# Tuning a minibinder against a Burkholderia LprI-like protein

A tryptophan lay among the helices of the binding site, with acidic and basic side chains nearby. It belonged to the target, a lysozyme inhibitor LprI-like N-terminal domain-containing protein from Burkholderia. All structures and binding outcomes here came from computation, and none was measured experimentally.

Target sequence: MRHAPRFLAVAALAIGHTTTFAAVDCEQHGPTMSNVWICILDQNNQAVERAYRSLEHKLKQRNPDAASALAKSQASWTRFADDTCDYVKAANPQQMIPEDARMSCWVDFSQARVRILKKWEAQLDAPQPAQN

Starting minibinder, 84 residues: MSLSWVGDLSEEQARRLFSIMEEVLEEFDEIIDSGEVSPKEAEKILSILMIILRIGMFFPEDERVRKIMERAREVLRKFMEFLQ

Backbone model:
């Protein structure tokens, strides 16, 4: 005898690559699609926040003007991603669950933002001692 | 739900929004603690928590918002555990 998840929905397909830790962990939250999506979105949002704060922290020590510009860039990115994913949802009115299109779009933007934030942090750490 | 309006808020409007978000999070925490939550209600609350977290990303430098997001994730975990 066991708990039963309140929603025995068809689970989302697991993300295929082993380096996509978020999708694997999120399947452990049970079979409901809502819980899986919420977990995926939260983990991707946290990944963006961690990448942003890691770069921001280094910039505040080395180049505060760049840190300020990065903060504006992050706010602008958030607005752009939100507006674009609104478009993606609106462009898919015939999809059975249009909100899935928005959520998938947001995951894609988040993953791309993490990659570019990590790239900029890596460039900052590269040895460039006296390039002026 | 479109959040484009968040980027257009004045500082005063944002502060009022932050206060509302703080109050809503306390209400949700009381709701889950009461044990009187249906799964349907819990799903609606989770959706609102995700909106709060999305709003917070518009303010990456704001310390009050950082605390709001930490609190929202705390409450989110309670509701996700309830639905397991």
């Amino acid at each position: 005898m066991r708990h039963a998840p309140r929603f025995l929905a068809v689970a989302a397909l697991a993300i295929g690559h082993t380096t996509t830790f978020a999708a694997v962990d999120c399947e452990q939250h049970g079979p409901t699609m809502s819980n899986v999506w919420i977990c995926i979105l939260d983990q991707n949002n946290q990944a963006v926040e961690r990448a942003y704060r890691s770069l921001e922290h280094k910039l505040k020590q080395r180049n505060p003007d760049a840190a300020s510009a990065l903060a504006k860039s992050q706010a602008s990115w958030t607005r752009f991603a939100d507006d674009t994913c609104d478009y993606v949802k609106a462009a898919n009115p015939q999809q059975m669950i249009p909100e899935d299109a928005r959520m998938s779009c947001w995951v894609d933007f988040s993953q791309a933002r993490v990659r570019i934030l990590k790239k900029w942090e890596a460039q900052l750490d590269a040895p460039q001692p006296a390039q002026n | 739900m479109s959040l484009s309006w968040v980027g257009d808020l004045s500082e005063e409007q944002a502060r009022r929004l932050f206060s509302i978000m703080e109050e809503v999070l306390e209400e949700f925490d009381e709701i889950i603690d009461s044990g009187e939550v249906s799964p349907k209600e819990a799903e609606k609350i989770l959706s609102i928590l995700m909106i709060i977290l999305r709003i917070g990303m518009f303010f990456p430098e704001d310390e009050r918002v950082r605390k709001i997001m930490e609190r929202a994730r705390e409450v989110l975990r309670k509701f996700m555990e309830f639905l397991q």

Each design was built on the best one so far, called the baseline, and compared with it.

## 1. F58T/R66Q

The binder's Phe58 rested on the target's Thr78, Arg79 and Asp82, while its Arg66 lay against the target's like-charged Arg53. Replacing both gave a poorer predicted binder. No reliable pose emerged, so the contacts could not explain the loss or assign it to either mutation.

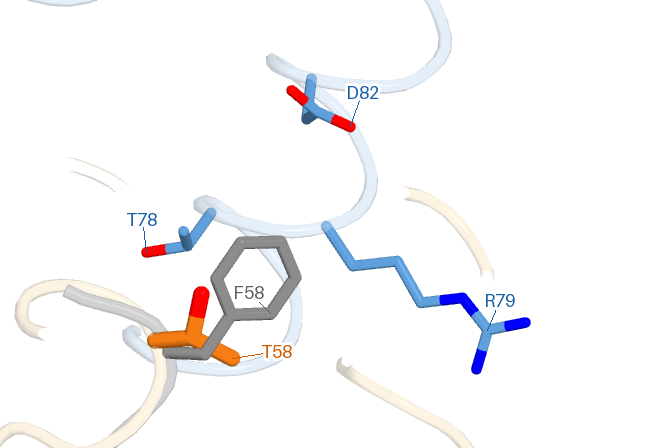
F58T laid onto the earlier pose, with the old side chain gray, the new one orange, and target Thr78, Arg79 and Asp82 blue. These views use one predicted model apiece and draw its polar contacts as dashes; some don't hold up in repeat predictions, and the text doesn't count them.

## 2. R66Q

This mutation alone removed the binder's positive charge beside target Arg53. The design underperformed in silico and could not be placed with confidence. Despite the apparent repulsion, a long, positive side chain may have been useful here.

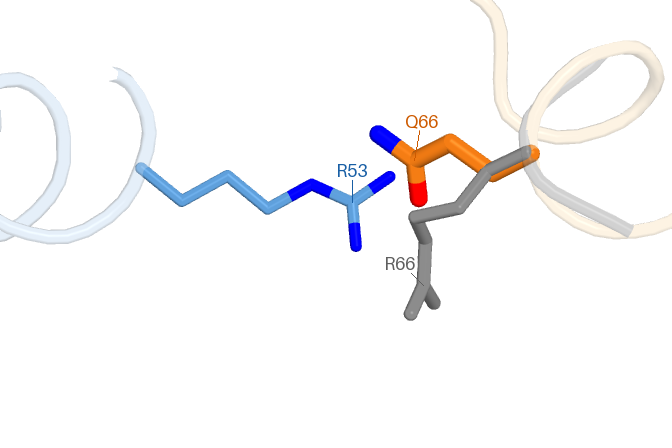
R66Q laid onto the earlier pose, beside target Arg53.

## 3. A72R

Ala72, in the binder's fourth helix, had no consistent contact with the target. Arginine was predicted to improve binding, and A72R entered the baseline.

Arg72 formed a salt bridge with target Asp42, while the binder's Arg73 lost its own bridge to that residue. The pose shifted, bringing binder Leu53 onto target Asn45 and giving binder Pro60 a backbone hydrogen bond to target Arg53. Pairing with the aspartate from position 72 probably seated the binder more favorably.

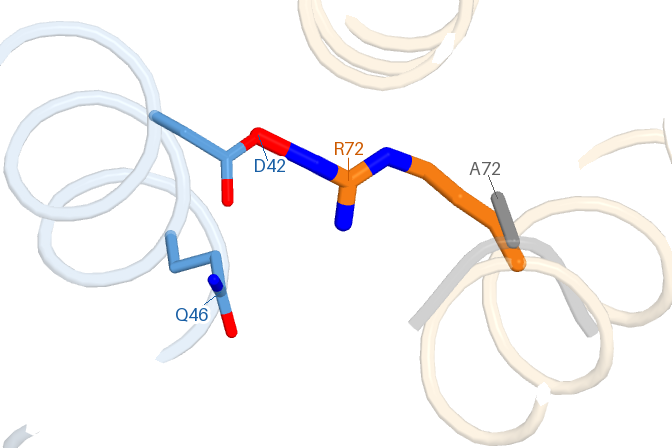
A72R with target Asp42 and Gln46, the old binder laid onto the new pose.

## 4. G7A

Gly7, in the binder's first helix, grazed target Arg79. The predicted effect of alanine was negative. There was no dependable pose to inspect, though so close an approach may have left no room for a methyl group.

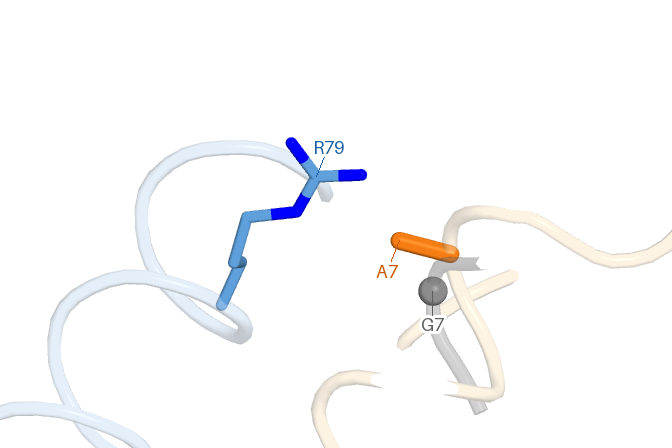
G7A beside target Arg79.

## 5. F58Y/R66K

Binder Phe58 lay on target Thr78 and Arg79. Binder Arg66 now formed a salt bridge with target Glu56, near Arg53 and Lys60. The double mutant outperformed the baseline in silico, and both mutations were carried forward.

Tyr58 kept the ring's packing and added a hydrogen bond to target Asp82, while Lys66 kept arginine's partners. In the shifted pose, binder Leu3 and Ser4 lost their backbone hydrogen bonds to that aspartate. The new hydroxyl was a plausible contributor, but neither mutation was tested alone.

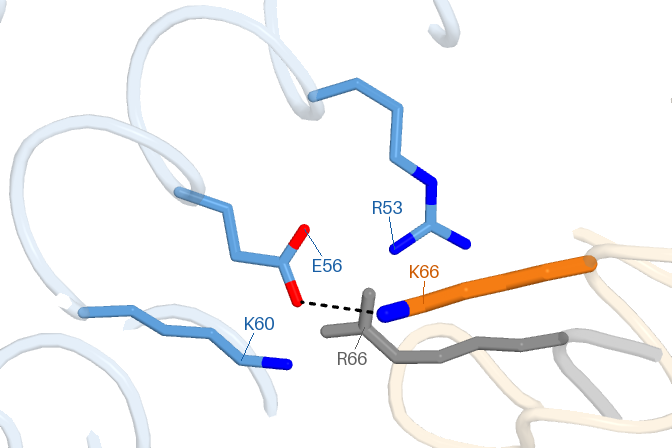
R66K among target Arg53, Glu56 and Lys60.

## 6. L49R

Leu49, in the binder's third helix, only brushed target Asp42. Arginine was predicted to destabilize the complex severely. It found no lasting partner despite the nearby acid, and as the pose moved, binder Met50 left target Asp42 and binder Leu53 left target Gln46. Leucine may have supported the binder's own packing in a way that a charged group could not.

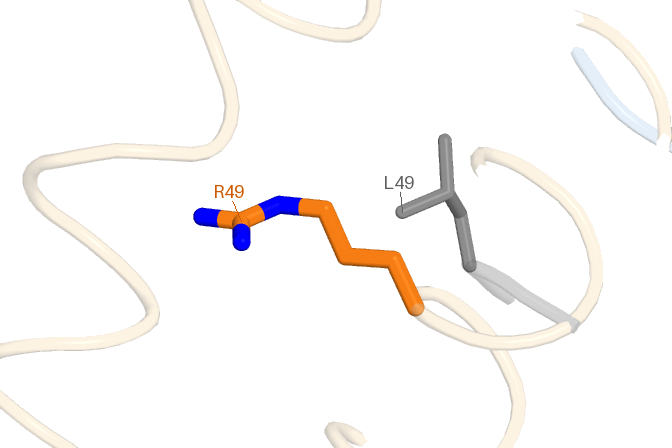
L49R, with no target residue close enough to be drawn.

## 7. E61Y

Glu61, in the loop after the binder's third helix, leaned on target Ala71. With tyrosine there, the design was a far poorer predicted binder. The ring merely skimmed target Tyr52, Arg53, Glu56 and Ala71, and the binder's N-terminus lost hydrogen bonds to target Glu99 and Asp86. The bulky side chain probably forced a less favorable pose, despite some new contacts elsewhere.

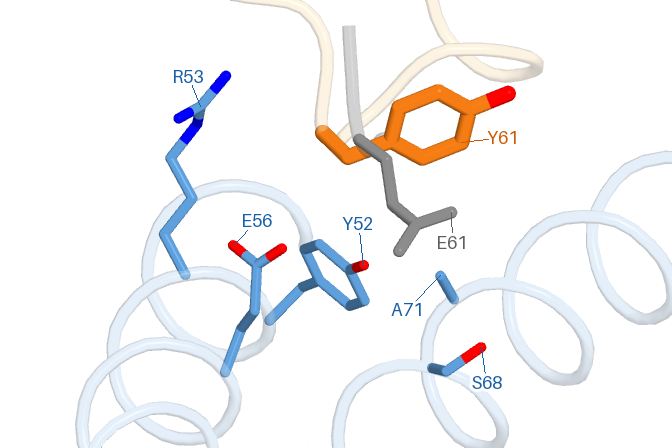
E61Y with target Tyr52, Arg53, Glu56, Ser68 and Ala71.

## 8. M69V

Met69, in the binder's fourth helix, had no regular partner on the target. Valine was predicted to improve binding greatly, and this design became the baseline.

Val69 made only glancing contact with target Glu49, but the pose adjusted and binder Met57 settled against target Asn45. These contacts hardly explained so large a gain. The shorter side chain may have let the surrounding surfaces fit together better.

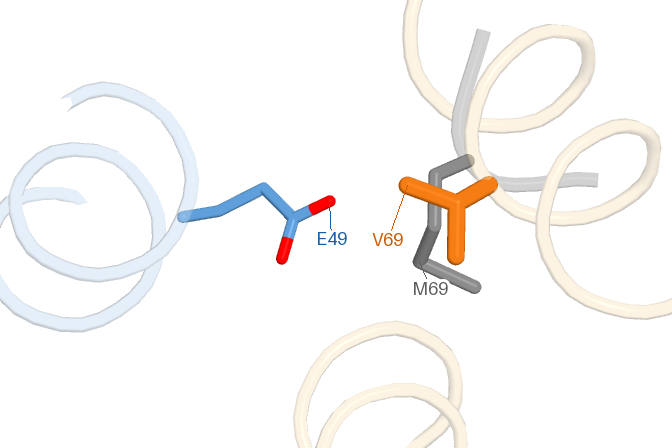
M69V near target Glu49.

## 9. P60W

The binder's loop residue Pro60 nestled among target Tyr52, Ala71, Gln74 and Ala75, its backbone hydrogen-bonded to Arg53. Tryptophan had a strongly negative predicted effect. It kept the hydrogen bond and reached target Glu49 but lost Ala71 and Ala75, and the shifted binder gave up packing on target Asn35 and Ile38. The niche seemed better suited to a compact, rigid ring.

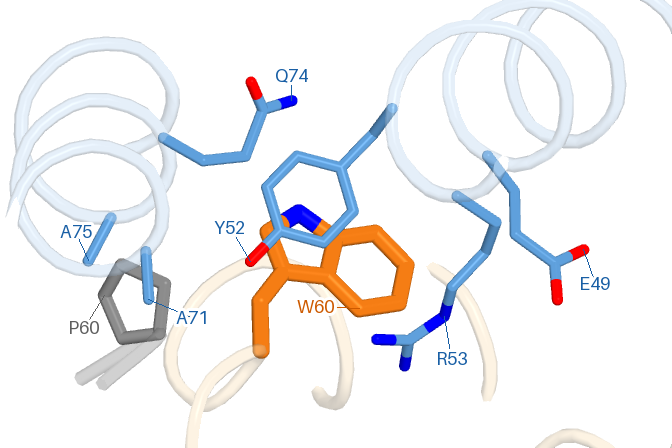
P60W among target Glu49, Tyr52, Arg53, Ala71, Gln74 and Ala75.

## 10. S47M

Ser47, in the binder's third helix, touched target Ile38. Methionine left predicted binding about the same and was not kept. The pose shifted, but Met47 met the same isoleucine, suggesting that extra nonpolar surface added little here.

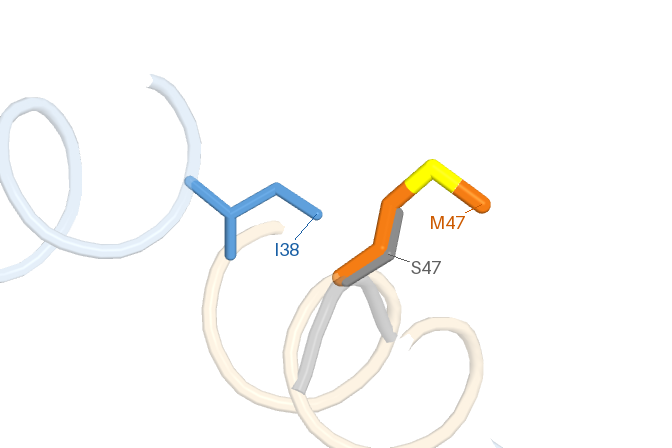
S47M with target Ile38, the old binder laid onto the new pose.

## 11. L53Q

Leu53, also in the binder's third helix, lay across target Asn45, Gln46 and Glu49. The glutamine design underperformed by a wide margin in silico. Of those partners, only Asn45 remained. Although they were polar, their side-chain carbons probably offered a surface that leucine covered better than an amide could.

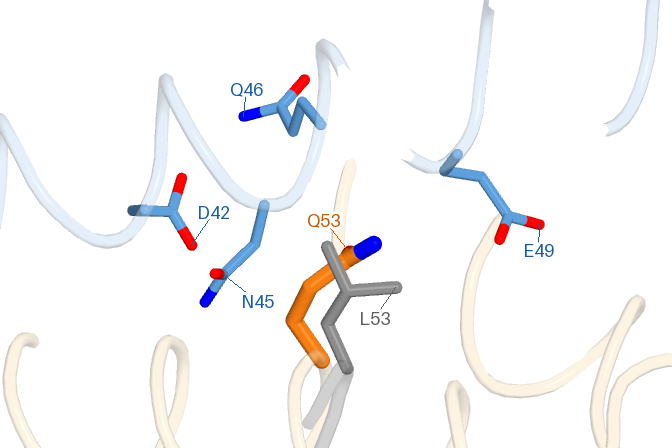
L53Q with target Asp42, Asn45, Gln46 and Glu49.

## 12. E61D

This mutation shortened the acidic binder side chain that rested on target Ala71. The predicted effect was roughly neutral, and the baseline kept glutamate. Asp61 preserved the contact. Taken with the tyrosine result, this suggested that modest size or negative charge mattered more than exact length.

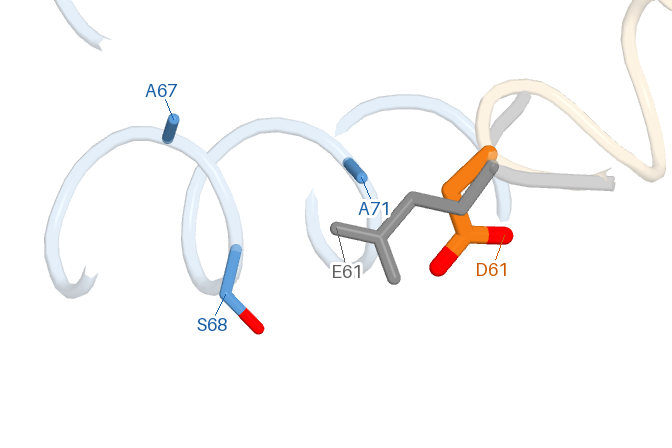
E61D near target Ala67, Ser68 and Ala71.

## 13. L49N

Binder Leu49, in marginal contact with target Asp42, was changed to asparagine. The mutation was predicted to impair binding. Asn49 touched the aspartate just as lightly, while binder Glu43 came away from target Asn35. Both polar replacements had now lost ground, consistent with an indirect, structural role for the hydrophobic leucine.

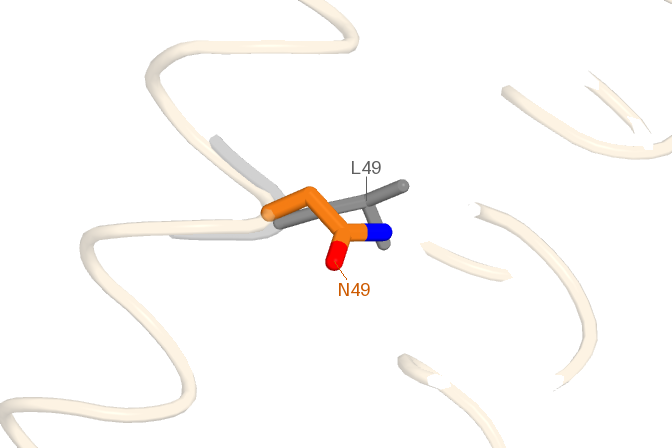
L49N, with no target residue near enough to show.

## 14. P60E

Glutamate replaced binder Pro60 in its niche among target Tyr52, Ala71, Gln74 and Ala75. The result was a much poorer predicted binder.

Glu60 gained a salt bridge with target Arg53 but sat near the like-charged Glu49, and in the altered pose binder Met57 lost its packing on target Asn45 and Trp106. As with tryptophan, giving up proline's shape and rigidity probably cost more than a new contact repaid.

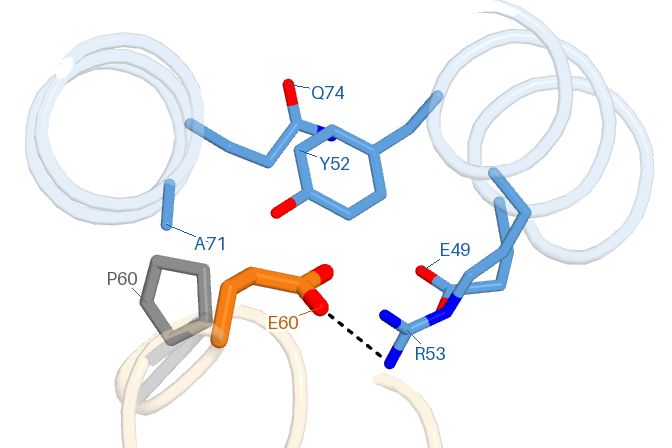
P60E with target Glu49, Tyr52, Arg53, Ala71 and Gln74, the old binder laid onto the new pose.

## 15. L3G/L46F

The binder's Leu3 and Leu46 lightly touched target Asp82 and Ile38, respectively. Together the mutations were predicted to destabilize the complex. Gly3 still grazed the aspartate and Phe46 pressed against target Ile38 and Cys39, but binder Ser47 and Arg54 lost their packing on target Ile38 and Asn45. Either a looser N-terminal loop or a crowded third helix could have been responsible.

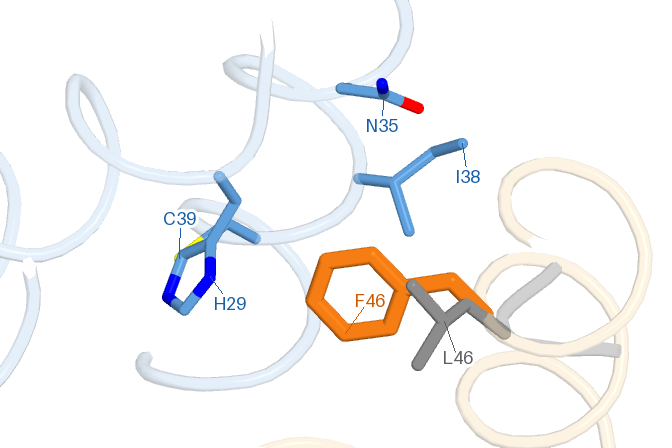
L46F with target His29, Asn35, Ile38 and Cys39.

## 16. R54F/V69K

Binder Arg54 lay against target Asn45 and Trp106 and formed a salt bridge with Asp82, while binder Val69 just reached target Glu49. The predicted effect of the pair was sharply negative, and no trustworthy pose remained. Removing the salt bridge or restoring a long side chain at position 69 might have hurt, but their effects could not be separated.

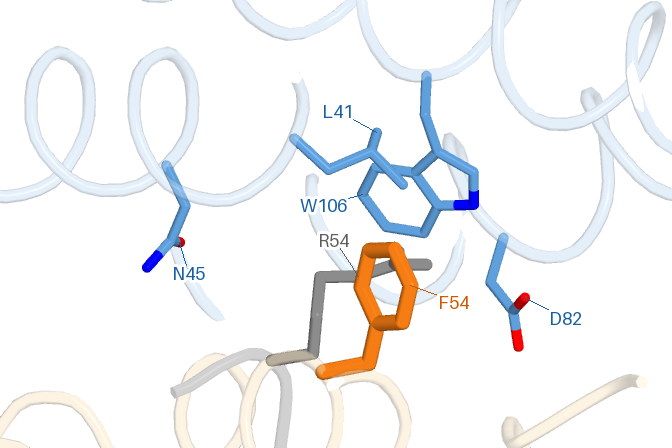
R54F with target Leu41, Asn45, Asp82 and Trp106.

## The resulting binder

Design 8 was the best overall. It carried F58Y/R66K/M69V/A72R and was a far better predicted binder than the start, with a confidently modelled interface.

Final sequence: MSLSWVGDLSEEQARRLFSIMEEVLEEFDEIIDSGEVSPKEAEKILSILMIILRIGMYFPEDERVKKIVERRREVLRKFMEFLQ

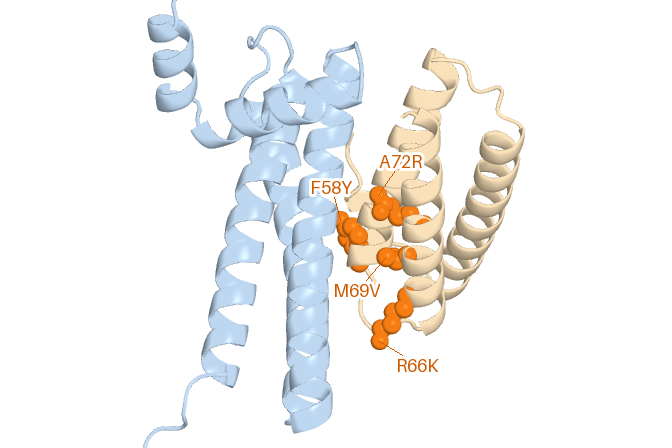
The final complex, with the target pale blue, the binder pale orange and the side chains that differ from the start as orange spheres.

## What the target wanted

The predictions favored an interface centered on the binder's third helix and the following loop. Nonpolar Met50, Leu53 and Met57 supplied packing, with Met57 reaching target Trp77 and Trp106. Binder Arg54 and Tyr58 offered a charge and a hydroxyl to target Asp82, and compact Pro60 fitted beside target Tyr52.

Around this core, the favored binder had arginine at 72 for target Asp42, a positive residue at 66 for target Glu56, and Gly7 and Asp8 facing target Arg79. It also had a short valine at 69, leucine at 49 and either acidic residue at 61.

The predictions argued against polar replacements at binder positions 49 and 53, large aromatics at 60 and 61, glutamate at 60, glutamine at 66 and even alanine at 7.